Mutating a minibinder against a phage tail protein

The target was a phage tail protein from Enterobacterales: MNDLKSRLLAPEQSQHPVTILGTEVFIRRLTAFELEEYDEQQSQLRANNNSLGMAMSTAAFILSALVDESGQPAQNLPTPDEVLKARSNASLLEALQIIQRHSWGSLEEAKKN

The starting minibinder was: SLSELKQALHLAREARDVYTMLAFGLPDSDEKSKKIKEKAKKIVKEIEEVIKKIKEAIKKLQQ

Predicted complex (target, then binder):
């Protein structure tokens, strides 16, 4: 399938090495839809004062960004619950920011070109 | 400009993440923690209004 539409919609394959959650891993760039979906989910949970749900959503979002060194979905990942039991809120926040900055791109990086 | 508004949106969302962690991540175990959480919740709401205004401005520039 080589039509223009299929080529424009082909999934991006990316793997960027980082250290998050105290571990050297690879992360991918999330799609614009995935970033907005996370923001909307957080907004709904926050409006309902659902603190545990917010933390679970953040952990799941972080895990969803993990890939292996070839850019394929990572294997043998912990559950979001296991992540919450093992990592501080500060570690979760740091991971979240790294993933979002990588996916969003900074204005500074765009201006370099 | 559109690029400046998009950068402002990104920064506002990051600030909201920090204050959200304070507001909803701290234990509710003593009066000092409760006061910090209460202040952080107000700041989150203020940032949400800023985000709303930035999104509206972006939408107007894209019309």
């Amino acid at each position: 399938m080589n039509d223009l539409k299929s080529r424009l919609l082909a999934p991006e394959q990316s793997q960027h090495p980082v250290t998050i959650l105290g571990t050297e891993v690879f992360i991918r760039r999330l799609t614009a839809f995935e970033l907005e979906e996370y923001d909307e989910q957080q907004s709904q949970l926050r409006a309902n004062n659902n603190s545990l749900g917010m933390a679970m959503s953040t952990a799941a979002f972080i895990l969803s960004a993990l890939v292996d060194e070839s850019g394929q979905p990572a294997q043998n990942l912990p559950t979001p619950d296991e992540v919450l039991k093992a990592r501080s809120n500060a570690s979760l926040l740091e991971a979240l920011q790294i993933i979002q900055r990588h996916s969003w791109g900074s204005l500074e990086e765009a201006k370099k070109n | 400009s559109l690029s400046e508004l998009k950068q402002a949106l990104h920064l506002a969302r990051e600030a909201r993440d920090v204050y959200t962690m304070l507001a909803f991540g701290l234990p509710d175990s003593d009066e000092k923690s409760k006061k910090i959480k209460e202040k952080a919740k107000k700041i989150v709401k203020e940032i949400e209004e800023v985000i709303k205004k930035i999104k509206e401005a972006i939408k107007k520039l894209q019309q």

All structures and binding outcomes described here were computed, not measured.

1. The first trial made R13V and E14K in the starting binder, which served as the reference. Arg13 had formed salt bridges with target Glu36 and Asp39, and Glu14 with target Arg101. Scoring placed the variant's predicted binding far below the reference, and no reliable bound structure emerged. Valine cannot form a salt bridge and lysine would put a positive charge near Arg101, so either could have hurt.

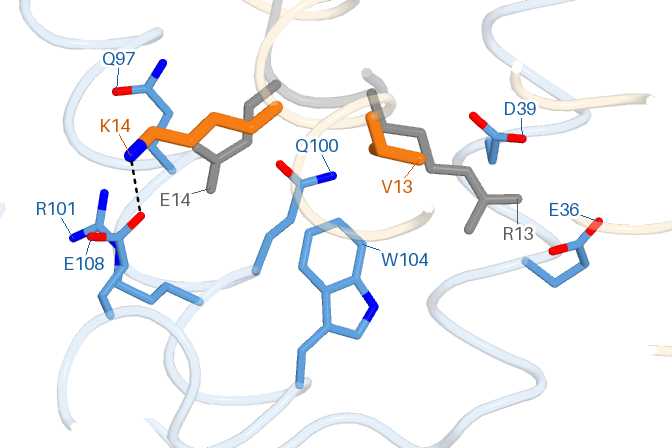
R13V and E14K near target Glu36, Asp39 and Arg101, with old side chains in gray, new ones in orange and target residues in blue. Throughout, dashed lines are the polar contacts of just the one model drawn; the discussion ignores those that don't recur across predictions.

2. D17L, F24V and K55Y came next. Asp17 had rested against target Leu96 and Phe24 against target Arg46 and Met54, while Lys55 grazed target Asp39. Predicted binding dropped steeply, and the binder could not be placed with confidence. Losing the broad Phe24 ring was one plausible cause among the three.

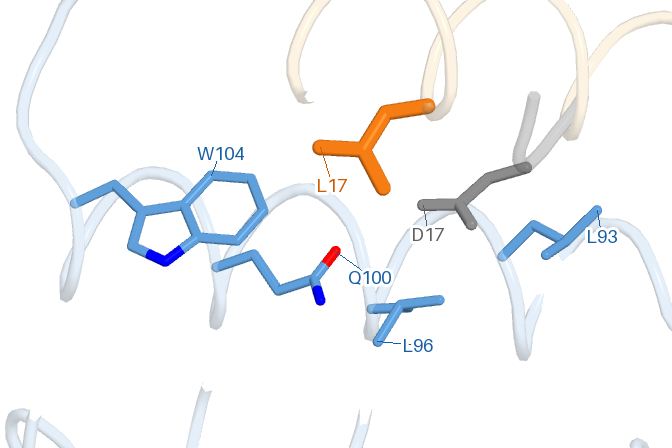
D17L beside target Leu93, Leu96 and Gln100.

3. K6F, D28T and V44I changed residues with little contact: Lys6 brushed target Trp104, Val44 brushed target Arg46, and Asp28, in the loop, had no lasting partner. Set against the reference, the variant had superior predicted binding and became the new reference. Ile44 packed against Arg46, while Phe6 and Thr28 made no consistent contact. Isoleucine's extra carbon may have filled a gap, though its effect was not isolated.

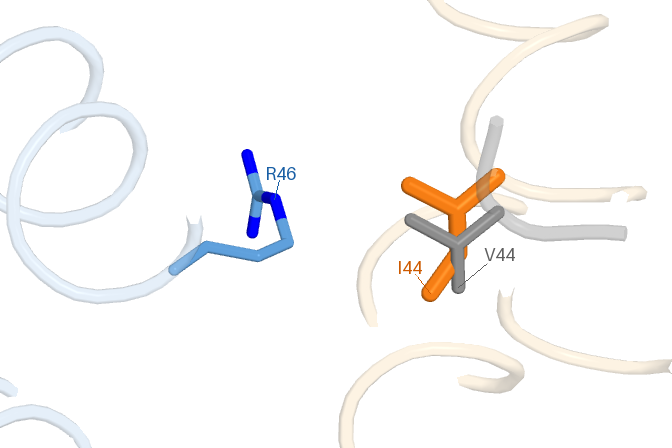
V44I beside target Arg46.

4. This trial combined S3D, R13F and I44L. Ser3 had no regular partner, Arg13 paired with target Glu36 and Asp39, and Ile44 leaned on target Arg46. The prediction placed the variant below the reference. Asp3 skimmed target Ala110, Phe13 lay against target Trp104, and Leu44 hardly reached Arg46. The new aromatic contact apparently did not make up for the lost salt bridges or looser packing.

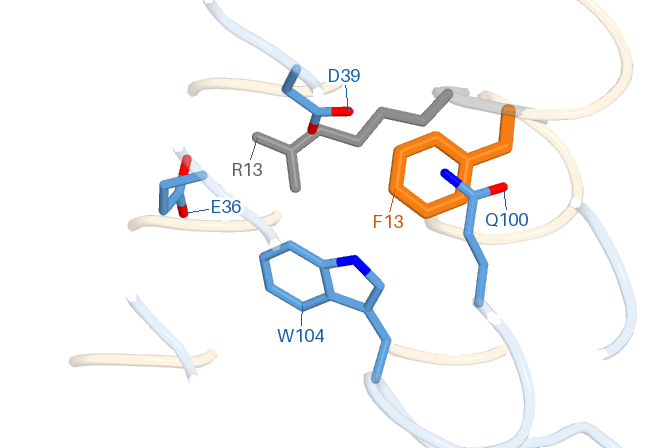
R13F among target Glu36, Asp39 and Trp104.

5. M21I, F24S and L26R altered the end of the first helix and the loop. Met21 had touched target Asn89, Phe24 had nestled among target Arg46, Asn49, Ser51 and Met54, and Leu26 had no stable contact. Modelled binding fell. Ile21 still met Asn89 and Arg26 found no partner, but Ser24 only grazed Asn89. The vacated phenylalanine site seemed the likeliest cause.

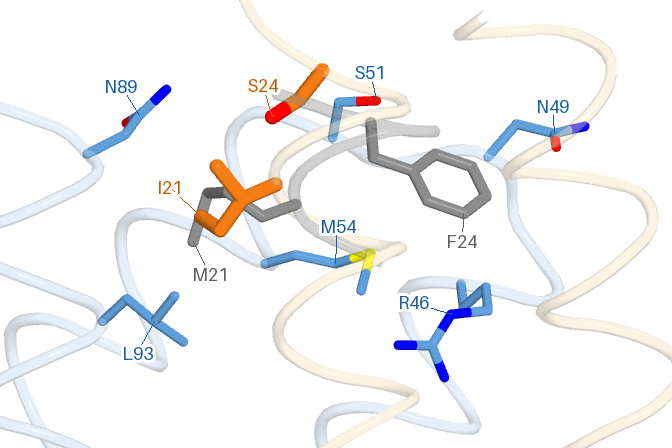
F24S and M21I near target Arg46, Ser51, Met54 and Asn89.

6. L2W, E14I and R16E were made together. Leu2 had no persistent contact, Glu14 paired with target Arg101 and touched Trp104, and Arg16 paired with target Asp39 while lying against Arg46. Computed binding was far inferior to that of the reference, with no dependable model of the complex. Removing two salt bridges, and putting an acid near Asp39, probably contributed.

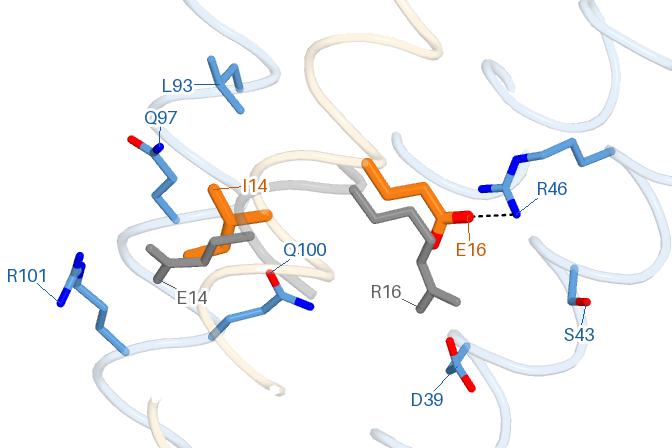
R16E and E14I near target Asp39, Arg46 and Arg101.

7. R13Q, D17S and M21A shortened three side chains. Arg13 had bridged to target Glu36 and Asp39, Asp17 had touched target Leu96, and Met21 target Asn89. Scoring put predicted binding about level with the reference, which was kept. Gln13 settled on target Trp104, Ala21 met target Leu93, and Ser17 lightly touched Leu93 and Leu96. The Arg13 salt bridges thus seemed dispensable in this combination, perhaps offset by the new packing.

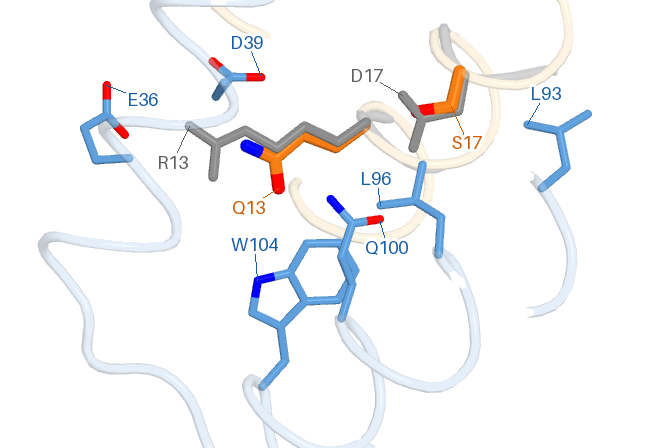
R13Q and D17S near target Glu36, Asp39, Leu96 and Trp104.

8. R16K was paired with L26F. Arg16 had formed a salt bridge with target Asp39 and lain against Arg46, while Leu26 had no steady partner. Expected binding dropped sharply, leaving no trustworthy bound structure. Lysine kept the charge, so arginine's reach and flat tip may have mattered, or the loop may have accommodated phenylalanine poorly.

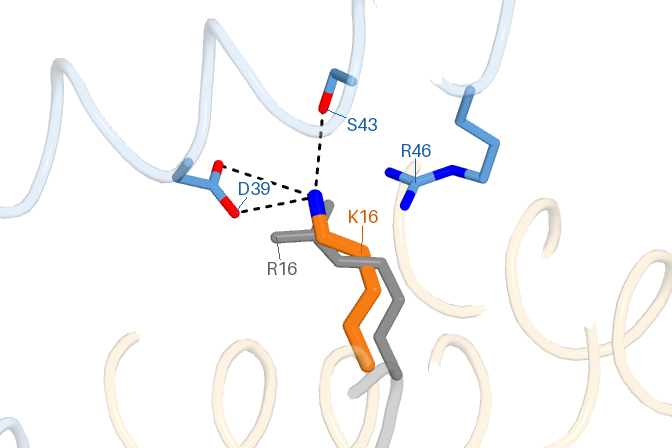
R16K beside target Asp39, Ser43 and Arg46.

9. H10N alone replaced a histidine that rested on target Trp104. Compared with the reference, the variant's predicted binding was inferior. Asn10 still touched Trp104, but binder Arg13 stopped packing against target Asp39. These small shifts did not clearly explain the result.

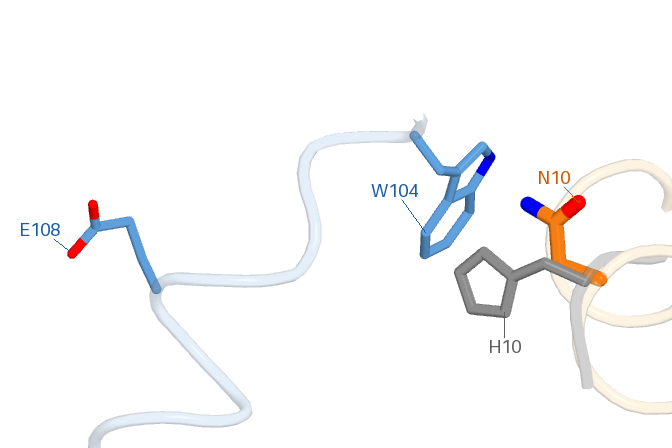
H10N beside target Trp104 and Glu108.

10. D17N swapped an acid lying against target Leu96 for its neutral amide. Scoring placed predicted binding above the reference, and the mutation was carried forward. Asn17 kept the Leu96 contact, packed against target Gln97, and hydrogen-bonded to target Gln97 and Gln100. Unlike aspartate, an asparagine side chain can donate hydrogen bonds, and it avoids a charge beside leucine. That probably outweighed the packing lost by binder Arg13 and Thr20.

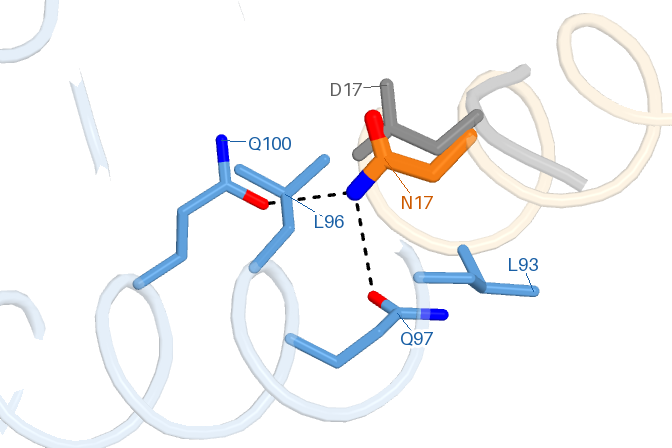
D17N among target Leu96, Gln97 and Gln100.

11. H10F put a larger, nonpolar ring where His10 touched target Trp104 and Leu107. Predicted binding declined. Phe10 contacted target Gln100, Arg101 and Trp104, while binder Arg13 and Glu14 lost their packing on Trp104, and Glu14 also on target Gln97. Although Arg13 regained packing on target Asp39, the ring may have crowded its neighbours.

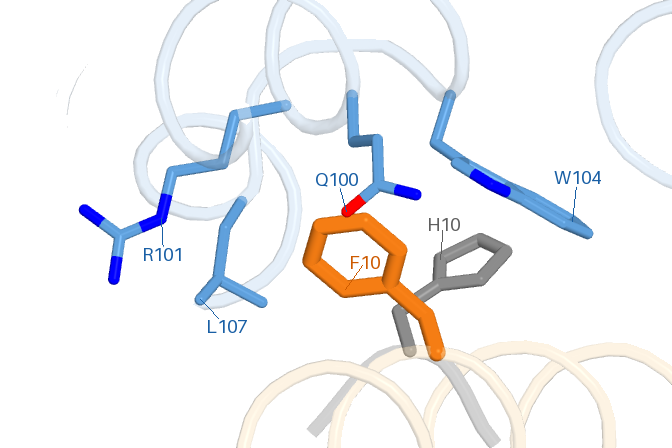
H10F among target Gln100, Arg101, Trp104 and Leu107.

12. R13Q, N17D and K41F changed three polar contacts: Arg13 with target Glu36 and Asp39, Asn17 with target Gln97 and Gln100, and Lys41 with target Asn49. Against the reference, modelled binding proved far inferior. Gln13 touched target Trp104, Asp17 and Phe41 made only glancing contacts, and binder Gly25 lost its backbone hydrogen bond to target Asn89. Undoing D17N likely explained part of the loss.

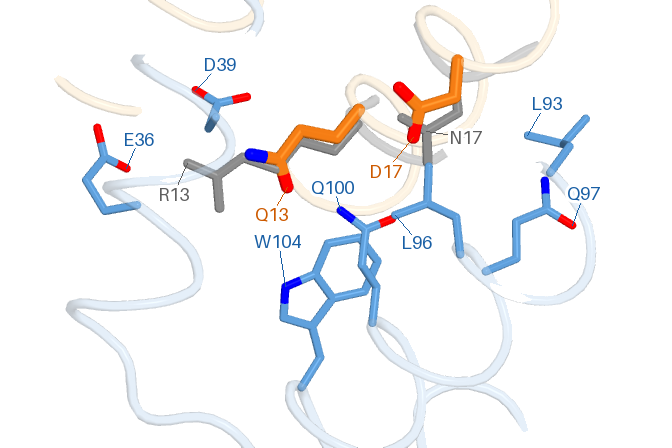
N17D and R13Q near target Glu36, Asp39, Gln97 and Gln100.

13. H10I and E14N lay a helical turn apart. His10 had touched target Trp104 and Leu107, and Glu14 had paired with target Arg101 while packing on Gln97 and Trp104. The calculation ranked the variant far below the reference. Ile10 kept both contacts, but Asn14 scarcely reached its partners, and binder Asn17 lost its hydrogen bond to Gln97. This suggested that glutamate's length and charge mattered, without ruling out a cost from Ile10.

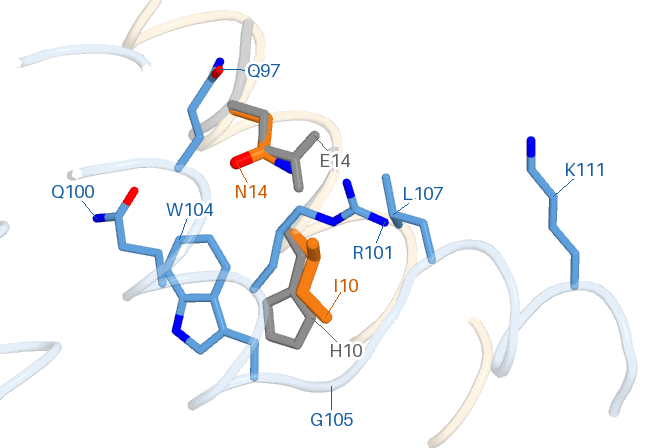
E14N and H10I near target Gln97, Arg101, Trp104 and Leu107.

14. R16Y, G25H and E48L were tried together. Arg16 and Glu48 had formed salt bridges with target Asp39 and Arg46, respectively, and the Gly25 backbone had bonded to target Asn89. Computed binding dropped. Tyr16 hydrogen-bonded to Arg46 and His25 met target Ser51 and Ala55, but Leu48 only brushed Arg46. Binder Thr20 and Ile44 also lost their hold on that arginine, so the new contacts probably replaced too little.

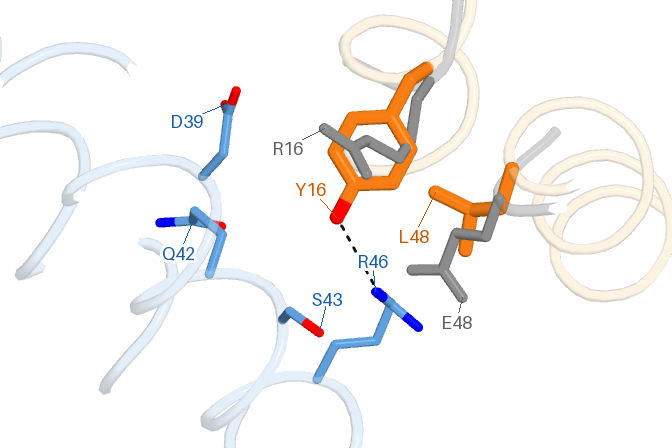
R16Y and E48L near target Asp39, Gln42 and Arg46.

15. H10S, R16N and M21Y ran along the first helix, where His10 touched target Trp104 and Leu107, Arg16 paired with target Asp39, and Met21 lay on target Asn89 and Leu93. The variant's expected binding was far inferior to that of the reference, and its position on the target was uncertain. Shorter side chains at 10 and 16, or a bulky ring at 21, could have been responsible.

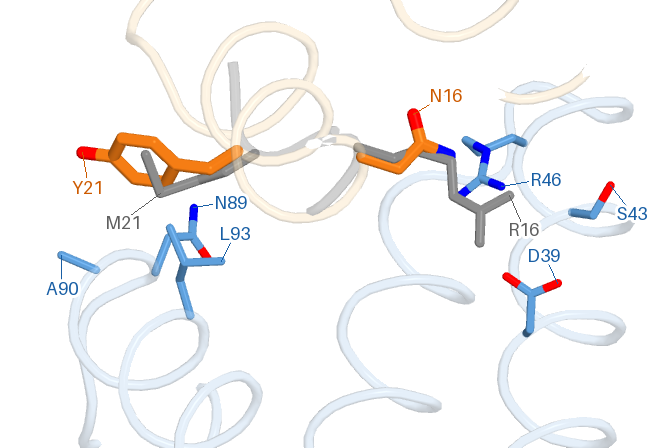
M21Y and R16N near target Asp39, Arg46, Asn89 and Leu93.

16. H10N returned, this time with V18T. His10 had rested on target Trp104 and Leu107, and Val18 had grazed target Leu93 and Gln97. Scoring put predicted binding above the reference, and both mutations were kept. Asn10 touched Trp104, and Thr18 remained peripheral. Farther away, binder Leu26 gained packing on target Ser51 and Leu52, Phe24 traded packing on Ser51 for a backbone hydrogen bond, and Gly25 lost its bond to target Asn89. Since H10N alone had fared worse, the gain may have depended on Thr18 or on Asn17 now being present.

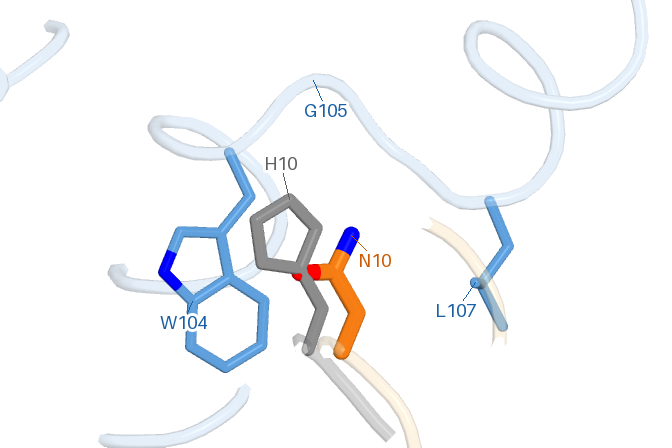
H10N beside target Trp104, Gly105 and Leu107.

17. I44W put tryptophan in the second helix, where isoleucine packed against target Arg46. Predicted binding fell steeply, and the reference stood. Trp44 still contacted Arg46, but binder Arg16 no longer lay as close to that residue, and binder Asn17 lost its packing and hydrogen bond with target Gln97. The large ring may have shifted how the whole binder sat.

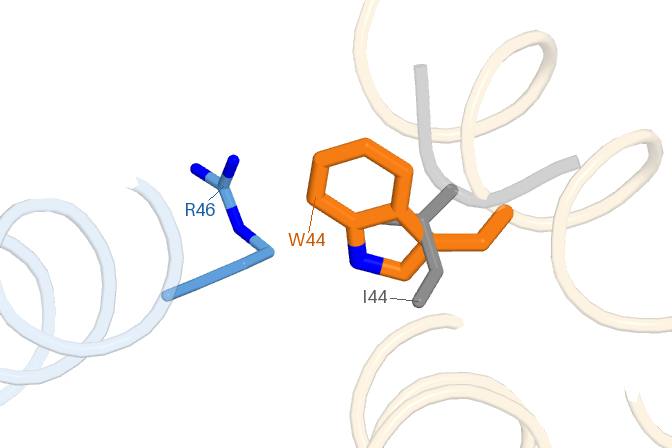
I44W beside target Arg46.

The best design came from trial 16 and was predicted to bind far better than the start. It carried K6F, H10N, D17N, V18T, D28T and V44I: SLSELFQALNLAREARNTYTMLAFGLPTSDEKSKKIKEKAKKIIKEIEEVIKKIKEAIKKLQQ

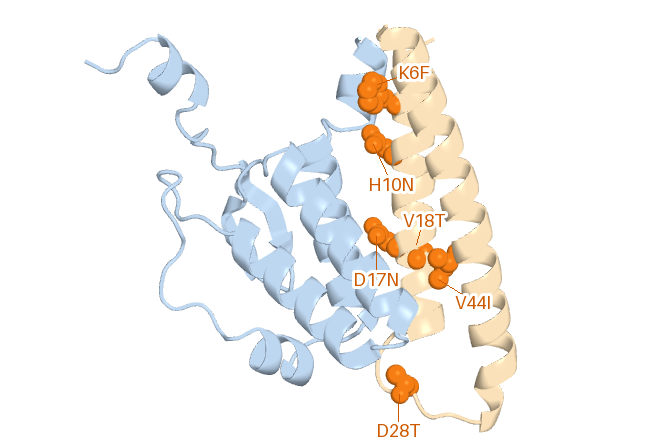
The final complex, with the target in pale blue, the binder in pale orange and side chains that differ from the start as orange spheres.

The predictions favored a binder whose first helix carried most of the interface. The clearest preference was for a neutral amide at position 17, within hydrogen-bonding reach of target Gln97 and Gln100. They also favored keeping Glu14 opposite target Arg101 and Arg16 opposite target Asp39. Every variant that changed either ranked lower, though always alongside other mutations. Arg13 paired with target Glu36 but was replaceable in one combination. At position 10, against target Trp104, the preference was for polar histidine or asparagine, depending on the surrounding sequence.

Around target Arg46, the favored binder offered a large aromatic Phe24, a hydrogen-bonding Thr20, a medium-sized branched Ile44 and an acidic Glu48. Its Leu26 added packing on target Ser51, Leu52 and Ala55, while its Lys41 and Lys55 reached target Asn49 and Glu36, respectively.

Single mutations argued against aspartate at binder position 17, phenylalanine at 10 and tryptophan at 44. Combined mutations argued, less directly, against shrinking Phe24 or giving up the salt bridges of Glu14, Arg16 and Glu48. Overall, the predictions favored modest changes in size and polarity over added bulk within the interface.